# Fitting a helical minibinder to a PadR family regulator

Greasy side chains bind well when they are hidden from water, while charged ones need either water or a partner. This site on a PadR family transcriptional regulator from Chloroflexota presents both kinds close together, so a binder has to cover one without stranding the other.

The target sequence, possibly one domain of the protein: MQNDTRAEFGWSDVWLILAIAMSDNGHGTTLKSIIAAGDFINHAIFTGPELRRGLAMLTRAGYVSEIEGQYFLAGKAKAYWAARRETGRSINALLKDFEKFLNAVPHSPQGLAADDDEWQYPGLTDEMVHQAYREYMEKSQTRKERKPNE

The starting 93-residue minibinder: SLREFYEDFLRRQAEAVVDLLEENDAEVDREEFEEIVARVDDADEDDLEDTAERAGQRLGEIFFFKNQGLGPEEFNDIYDETYDEVEREAEEQ

Folding the sequences together gives this model.
Amino acid sequence: MQNDTRAEFGWSDVWLILAIAMSDNGHGTTLKSIIAAGDFINHAIFTGPELRRGLAMLTRAGYVSEIEGQYFLAGKAKAYWAARRETGRSINALLKDFEKFLNAVPHSPQGLAADDDEWQYPGLTDEMVHQAYREYMEKSQTRKERKPNE
Amino acid sequence: SLREFYEDFLRRQAEAVVDLLEENDAEVDREEFEEIVARVDDADEDDLEDTAERAGQRLGEIFFFKNQGLGPEEFNDIYDETYDEVEREAEEQ
Repeated sequence: MQNDTRAEFGWSDVWLILAIAMSDNGHGTTLKSIIAAGDFINHAIFTGPELRRGLAMLTRAGYVSEIEGQYFLAGKAKAYWAARRETGRSINALLKDFEKFLNAVPHSPQGLAADDDEWQYPGLTDEMVHQAYREYMEKSQTRKERKPNE
Repeated sequence: SLREFYEDFLRRQAEAVVDLLEENDAEVDREEFEEIVARVDDADEDDLEDTAERAGQRLGEIFFFKNQGLGPEEFNDIYDETYDEVEREAEEQ
């Protein structure tokens, strides 16, 4: 039986894991590429809190690993993505697939010790998030100014 | 016209996507890209912007599934560059 709440993974975590999956080309991905993939997927920019909490949660669950600023899909999430990537599914279908994946797999309490409620992803500072955001926004300035949903 | 804008934009975008995929040794179904671009020609005026958006999303989906070491920045760069080109030419008229 889980000892955590049912809302531990939220929509932004579904959005985040797909962004990592789609930008991990077998050599990992960067924070900038994750932000760019997220923008393609949901027409929105991850906030710092969404990235920091989402990466912390996904890493604790064993679905993401990190080595020197490179992020990798890992564990059961990697196998799940490999099986779905080859089906040619739409982005919306993939979002629903990962929503089911995150909701169906029990979240291990081993990573949920009481001291973890203040845990932020230790390799991800506010400065790193702001820098990645600036780098992405510089390339996307024209797109932002002309996007149909403005 | 808005229809001419979106058709030109999507065609240039599709051509750039195809070129980059072929440079990276991906197999490309050119008829699929032509069908995607053609959706704008058939769209009602009231649905034009939504149709163009979905067509562009489909180009991006194909790009990602043909992934040969390419990432989201490459597609987003193509999107921005082709949009800027068509927008600039439209303003010069």

All structures and binding effects here were predicted by computer, not measured in a laboratory.

At the start, the binder's helix 3 laid F64 against target M22 and F40, and F65 against target L94 and its neighbours. After a short loop, helix 4 added packing, hydrogen bonds and salt bridges. Each mutant was made from the best design so far and compared with it.

## Helix 3 and the acidic face of helix 4

As for G60→L with F64→Q, the binder ended up with far worse predicted binding, and no reliable pose emerged. Both positions faced target F40 from helix 3. Glutamine put a polar amide where a ring had packed, and leucine may have crowded a gap that suited glycine. Either could have been responsible.

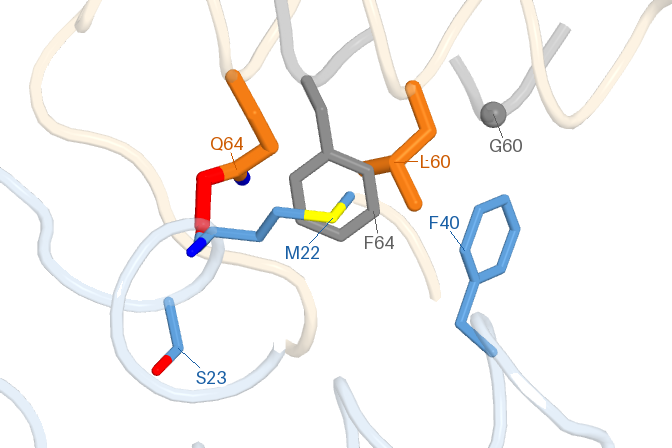
Binder F64→Q and G60→L near target M22, S23 and F40, with old side chains gray, new ones orange and target residues blue. Here and below, any dashes link polar atoms that lie close in one sampled model; the text follows the consensus of the predictions, so the two can differ.

E73→T with E87→D, both in helix 4, was expected to weaken the complex greatly. E73 had hydrogen-bonded to target S33 and packed against it and A36, whereas E87 only grazed target R146. Threonine's shorter reach was the likelier problem, though the pose was too uncertain to tell.

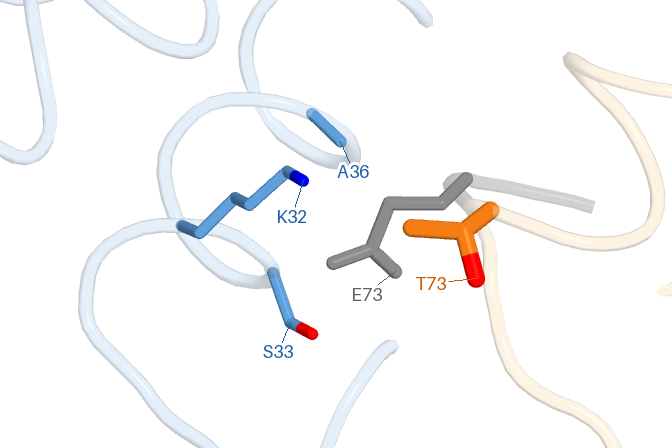
Binder E73→T near target K32, S33 and A36.

The interface after N67→Q and D80→Q was plausibly less stable, again without a dependable pose. N67, in the loop, had only brushed target R85. D80 had rested on target R143 and formed a salt bridge with R146, which a neutral glutamine could not preserve.

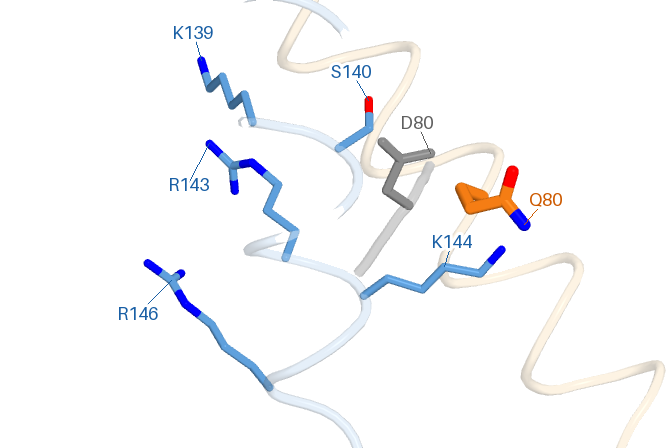
Binder D80→Q near target K139, S140, R143, K144 and R146.

With N67→R and E87→K, the modelled association deteriorated. Neither new side chain kept a lasting target contact. Each placed positive charge near a target arginine, R85 or R146, so repulsion may have contributed.

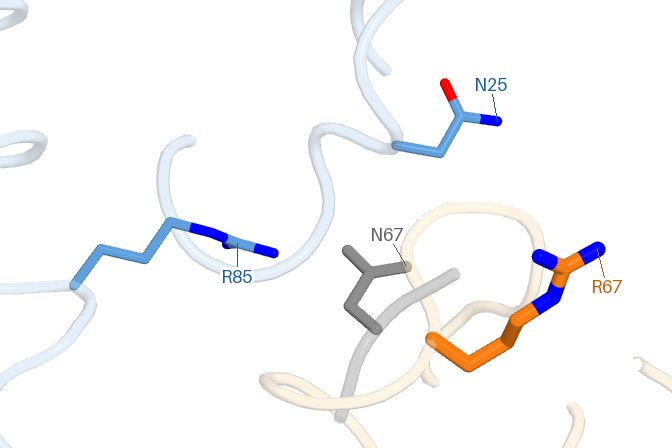
Binder N67→R near target N25 and R85.

The predicted grip of the E73→A and D84→E mutant was far looser, and its placement was unreliable. D84 had sat at the fringe of target T142 and R146, and glutamate kept its charge. Alanine could not make E73's hydrogen bond to target S33, which cast more suspicion on position 73 without isolating it. The starting design remained the best design so far.

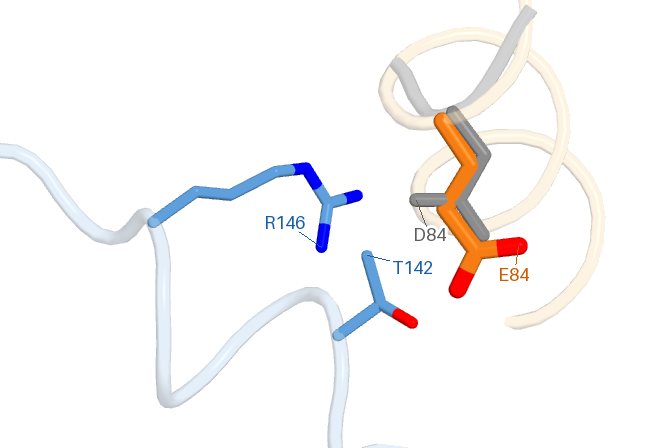
Binder D84→E near target T142 and R146, with the mutant laid onto the earlier design's pose.

## The loop and the length of helix 4

The predicted binding verdict for Q68→P was an improvement, and it became the best design so far. The loop glutamine had made no lasting contact, and proline only skimmed target N25 and R85. Nearby, however, binder F64 traded target F40 for W81, and binder P72 moved from target S23 and A36 to M22 and F40. Proline restricts the backbone, so it may have helped by shaping the loop and repositioning its neighbours.

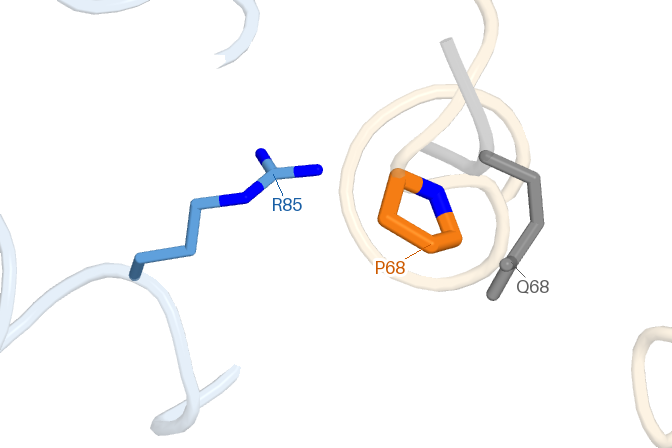
Binder Q68→P near target R85.

As for N76→F, the binder ended up binding far worse in the prediction. This helix 4 asparagine had hydrogen-bonded to the backbone of target A36. Phenylalanine is bulkier and cannot supply that bond, a likely reason why no credible pose was found.

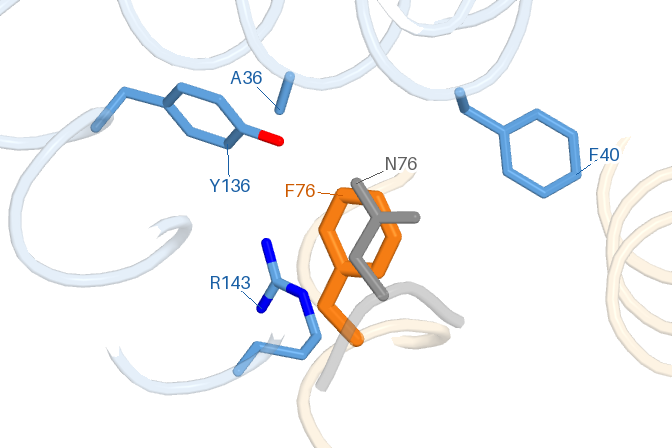
Binder N76→F near target A36, F40, Y136 and R143.

D77→L with E87→G was expected to weaken the complex sharply, and left the pose unresolved. Leucine removed D77's salt bridge with target K139. Glycine removed a like charge near target E150, but also tends to loosen helices. Any relief from repulsion was apparently outweighed.

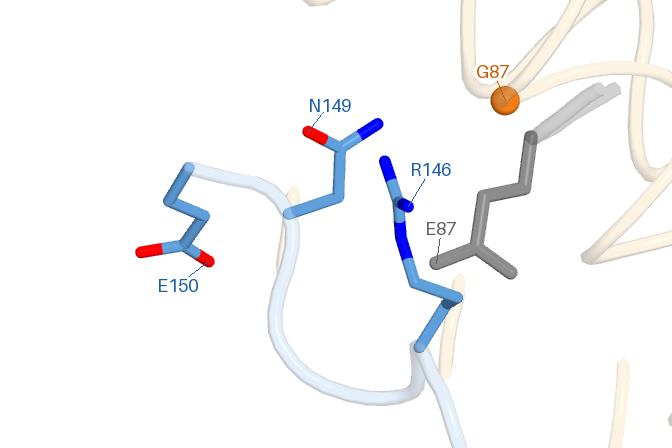
Binder E87→G near target R146, N149 and E150.

## Around the target's nonpolar patch

The interface after F64→I and A90→M was plausibly more stable, and both mutations were carried forward. F64 had packed against target M22, W81 and R85, whereas isoleucine settled on M22 and F40. Binder F65 picked up target W81 while leaving G88 and R89, and binder D80 gained a hydrogen bond to target S140. Binder position 90, in helix 4, made no steady contact before or after. The compact, still hydrophobic isoleucine was therefore the likelier contributor, though it was not tested alone.

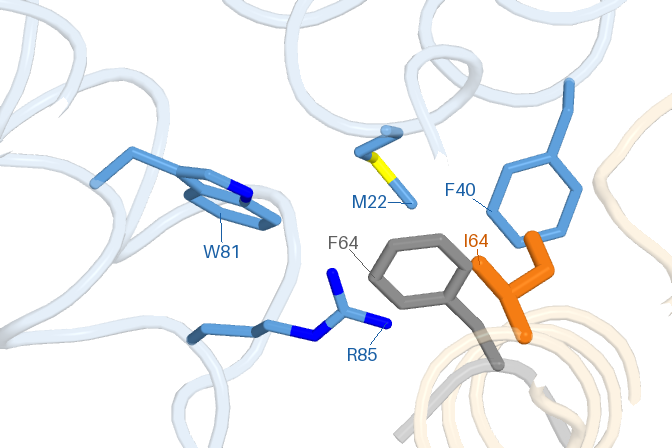
Binder F64→I near target M22, F40, W81 and R85.

With N76→F, now on this newer design, the predicted association deteriorated. The ring packed against target A36, F40, Y136 and R143, but the hydrogen bonds to Y136 and the A36 backbone were gone. So was binder D77's salt bridge with target R143. Extra packing did not seem to pay for the lost polar contacts.

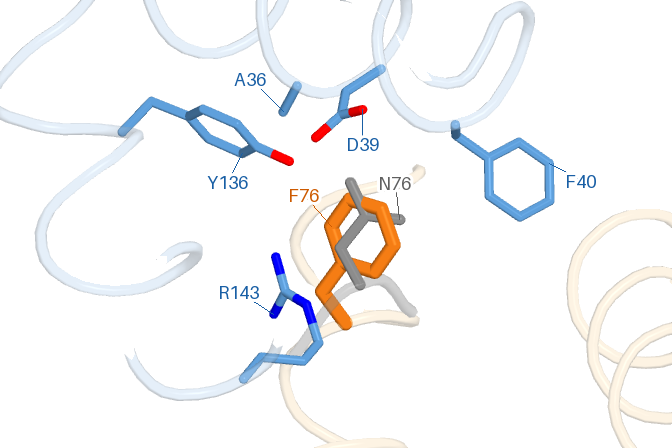
Binder N76→F near target A36, D39, F40, Y136 and R143.

The modelled grip of the E4→R and F65→L mutant was looser. Position 4, in helix 1, held no lasting contact in either form. F65 had spanned target W81 and L94, but leucine reached only W81, suggesting that it was too small for the space.

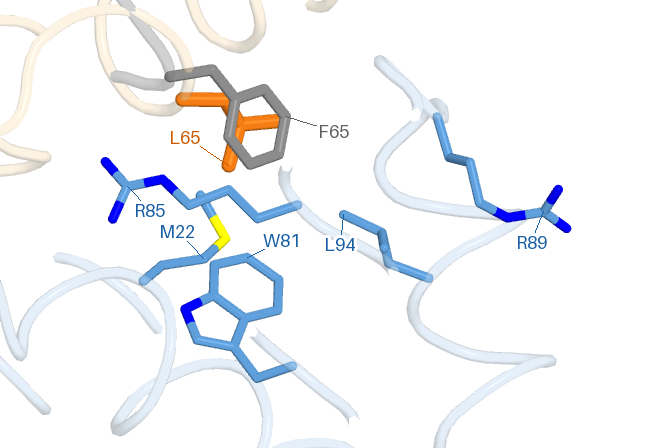
Binder F65→L near target M22, W81, R85, R89 and L94.

For Q57→N with P68→A, the computed verdict was much worse binding. In helix 3, Q57 had packed on target I91, while the shorter asparagine only grazed target F40 and H43. Alanine gave up proline's rigidity and its light touch on target N25, and binder P72 slipped off target M22. That fitted a structural role for P68, although both mutations may have mattered.

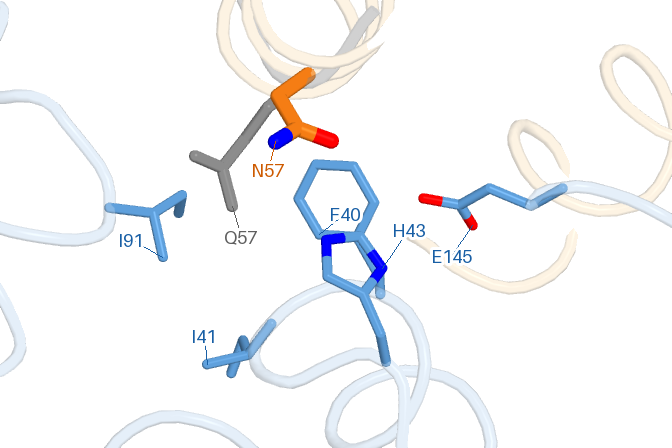
Binder Q57→N near target F40, I41, H43, I91 and E145.

As for F65→L with L70→P, the binder ended up with weaker predicted binding. Leucine touched target W81 and G88 and made a backbone hydrogen bond to R85, but again missed L94. Position 70, at the start of helix 4, brushed target N25 before and after. The pose shifted, and binder Q57 and P72 lost target I91 and M22, respectively.

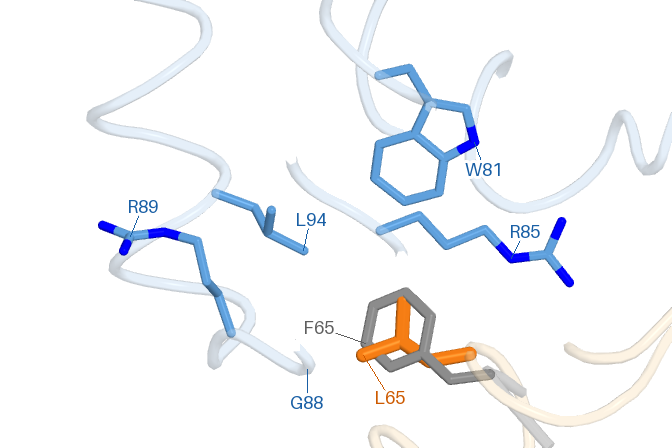
Binder F65→L near target W81, R85, G88, R89 and L94.

## The edges of the site

Y79→K with D80→K was expected to weaken the complex severely. Neither residue at 79 engaged the target steadily. D80 had hydrogen-bonded to target S140 and formed a salt bridge with R143, whereas lysine merely lay against that arginine. Replacing attraction with repulsion was a plausible cause, and binder N76 also lost its bond to target Y136.

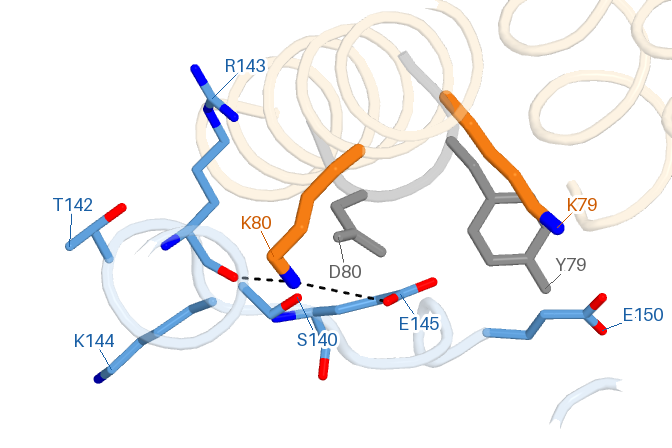
Binder D80→K and Y79→K near target S140, T142, R143, K144, E145 and E150.

The interface after Y83→F was plausibly far less stable. This helix 4 tyrosine had only grazed target T142, and phenylalanine packed on target R146. Binder D84 gained a salt bridge with R146, while binder D77 and D80 lost their links to target R143 and S140. These exchanges did not clearly explain so large a cost for removing a hydroxyl.

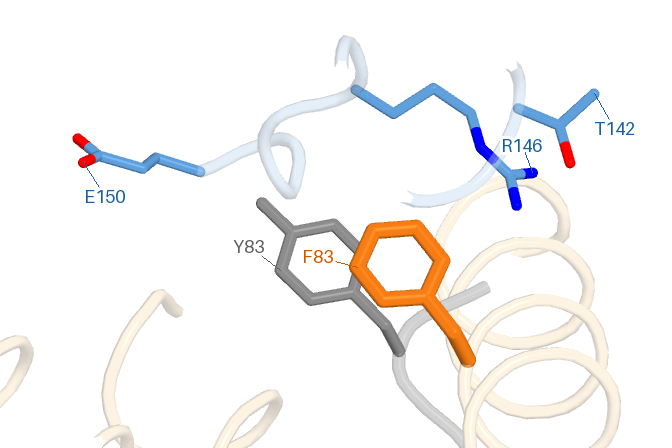
Binder Y83→F near target T142, R146 and E150.

With E61→L and E74→M, the predicted association improved, and both mutations were kept. In helix 3, E61 had packed on target S90 and I91 and hydrogen-bonded to the I91 backbone. Leucine gave up that bond but kept the packing and added target F40, probably suiting these greasy surroundings better than a charge. The pose shifted, with binder R58 bonding to the target G88 backbone and binder D80 leaving target S140. Position 74, in helix 4, had no steady contact either way, though its contribution could not be excluded.

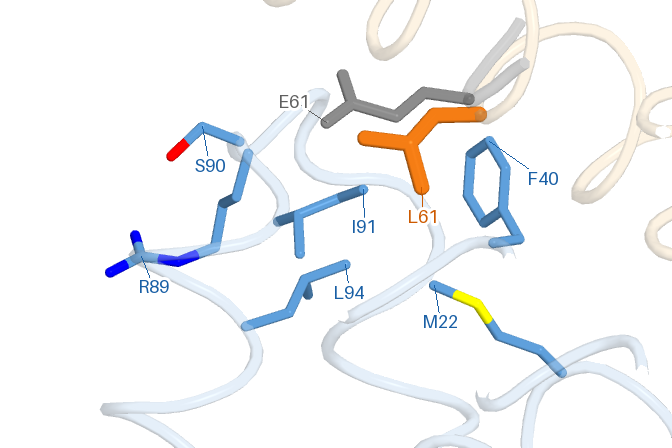
Binder E61→L near target M22, F40, R89, S90, I91 and L94.

## What the target asks of a binder

That last mutant was the best overall, with a confidently modelled interface and far better predicted binding than the start. It carried E61→L, F64→I, Q68→P, E74→M and A90→M.

Its sequence: SLREFYEDFLRRQAEAVVDLLEENDAEVDREEFEEIVARVDDADEDDLEDTAERAGQRLGLIFIFKNPGLGPEMFNDIYDETYDEVEREMEEQ

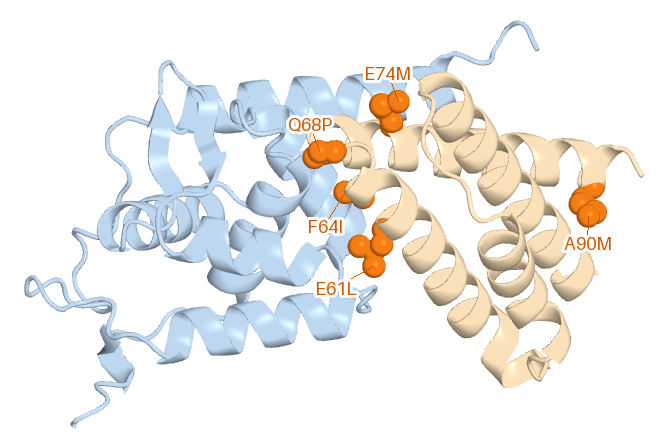
The final complex, with the target pale blue, the binder pale orange and side chains that differ from the start as orange spheres.

The predictions favored a nonpolar centre on the binder's helix 3: leucine at 61 against target F40 and I91, isoleucine at 64 against M22 and F40, and phenylalanine at 65 spanning W81 and L94. Binder Q57, P72 and F75 extended that packing, and proline suited the loop at 68.

On helix 4, they favored asparagine at 76, hydrogen-bonding to target A36 and Y136, and tyrosine at 83, for less obvious reasons. Acidic side chains matched the target's positive rim, with binder E73 pairing with K32, D77 with K139 and R143, and D84 with K147.

The clearest changes to avoid, each tested alone, were N76→F and Y83→F. On the weaker evidence of paired mutations, the predictions also disfavored a polar residue at 64, shorter side chains at 57, 65 or 73, loss of the acid at 77 or 80, and positive charges facing the target's arginines.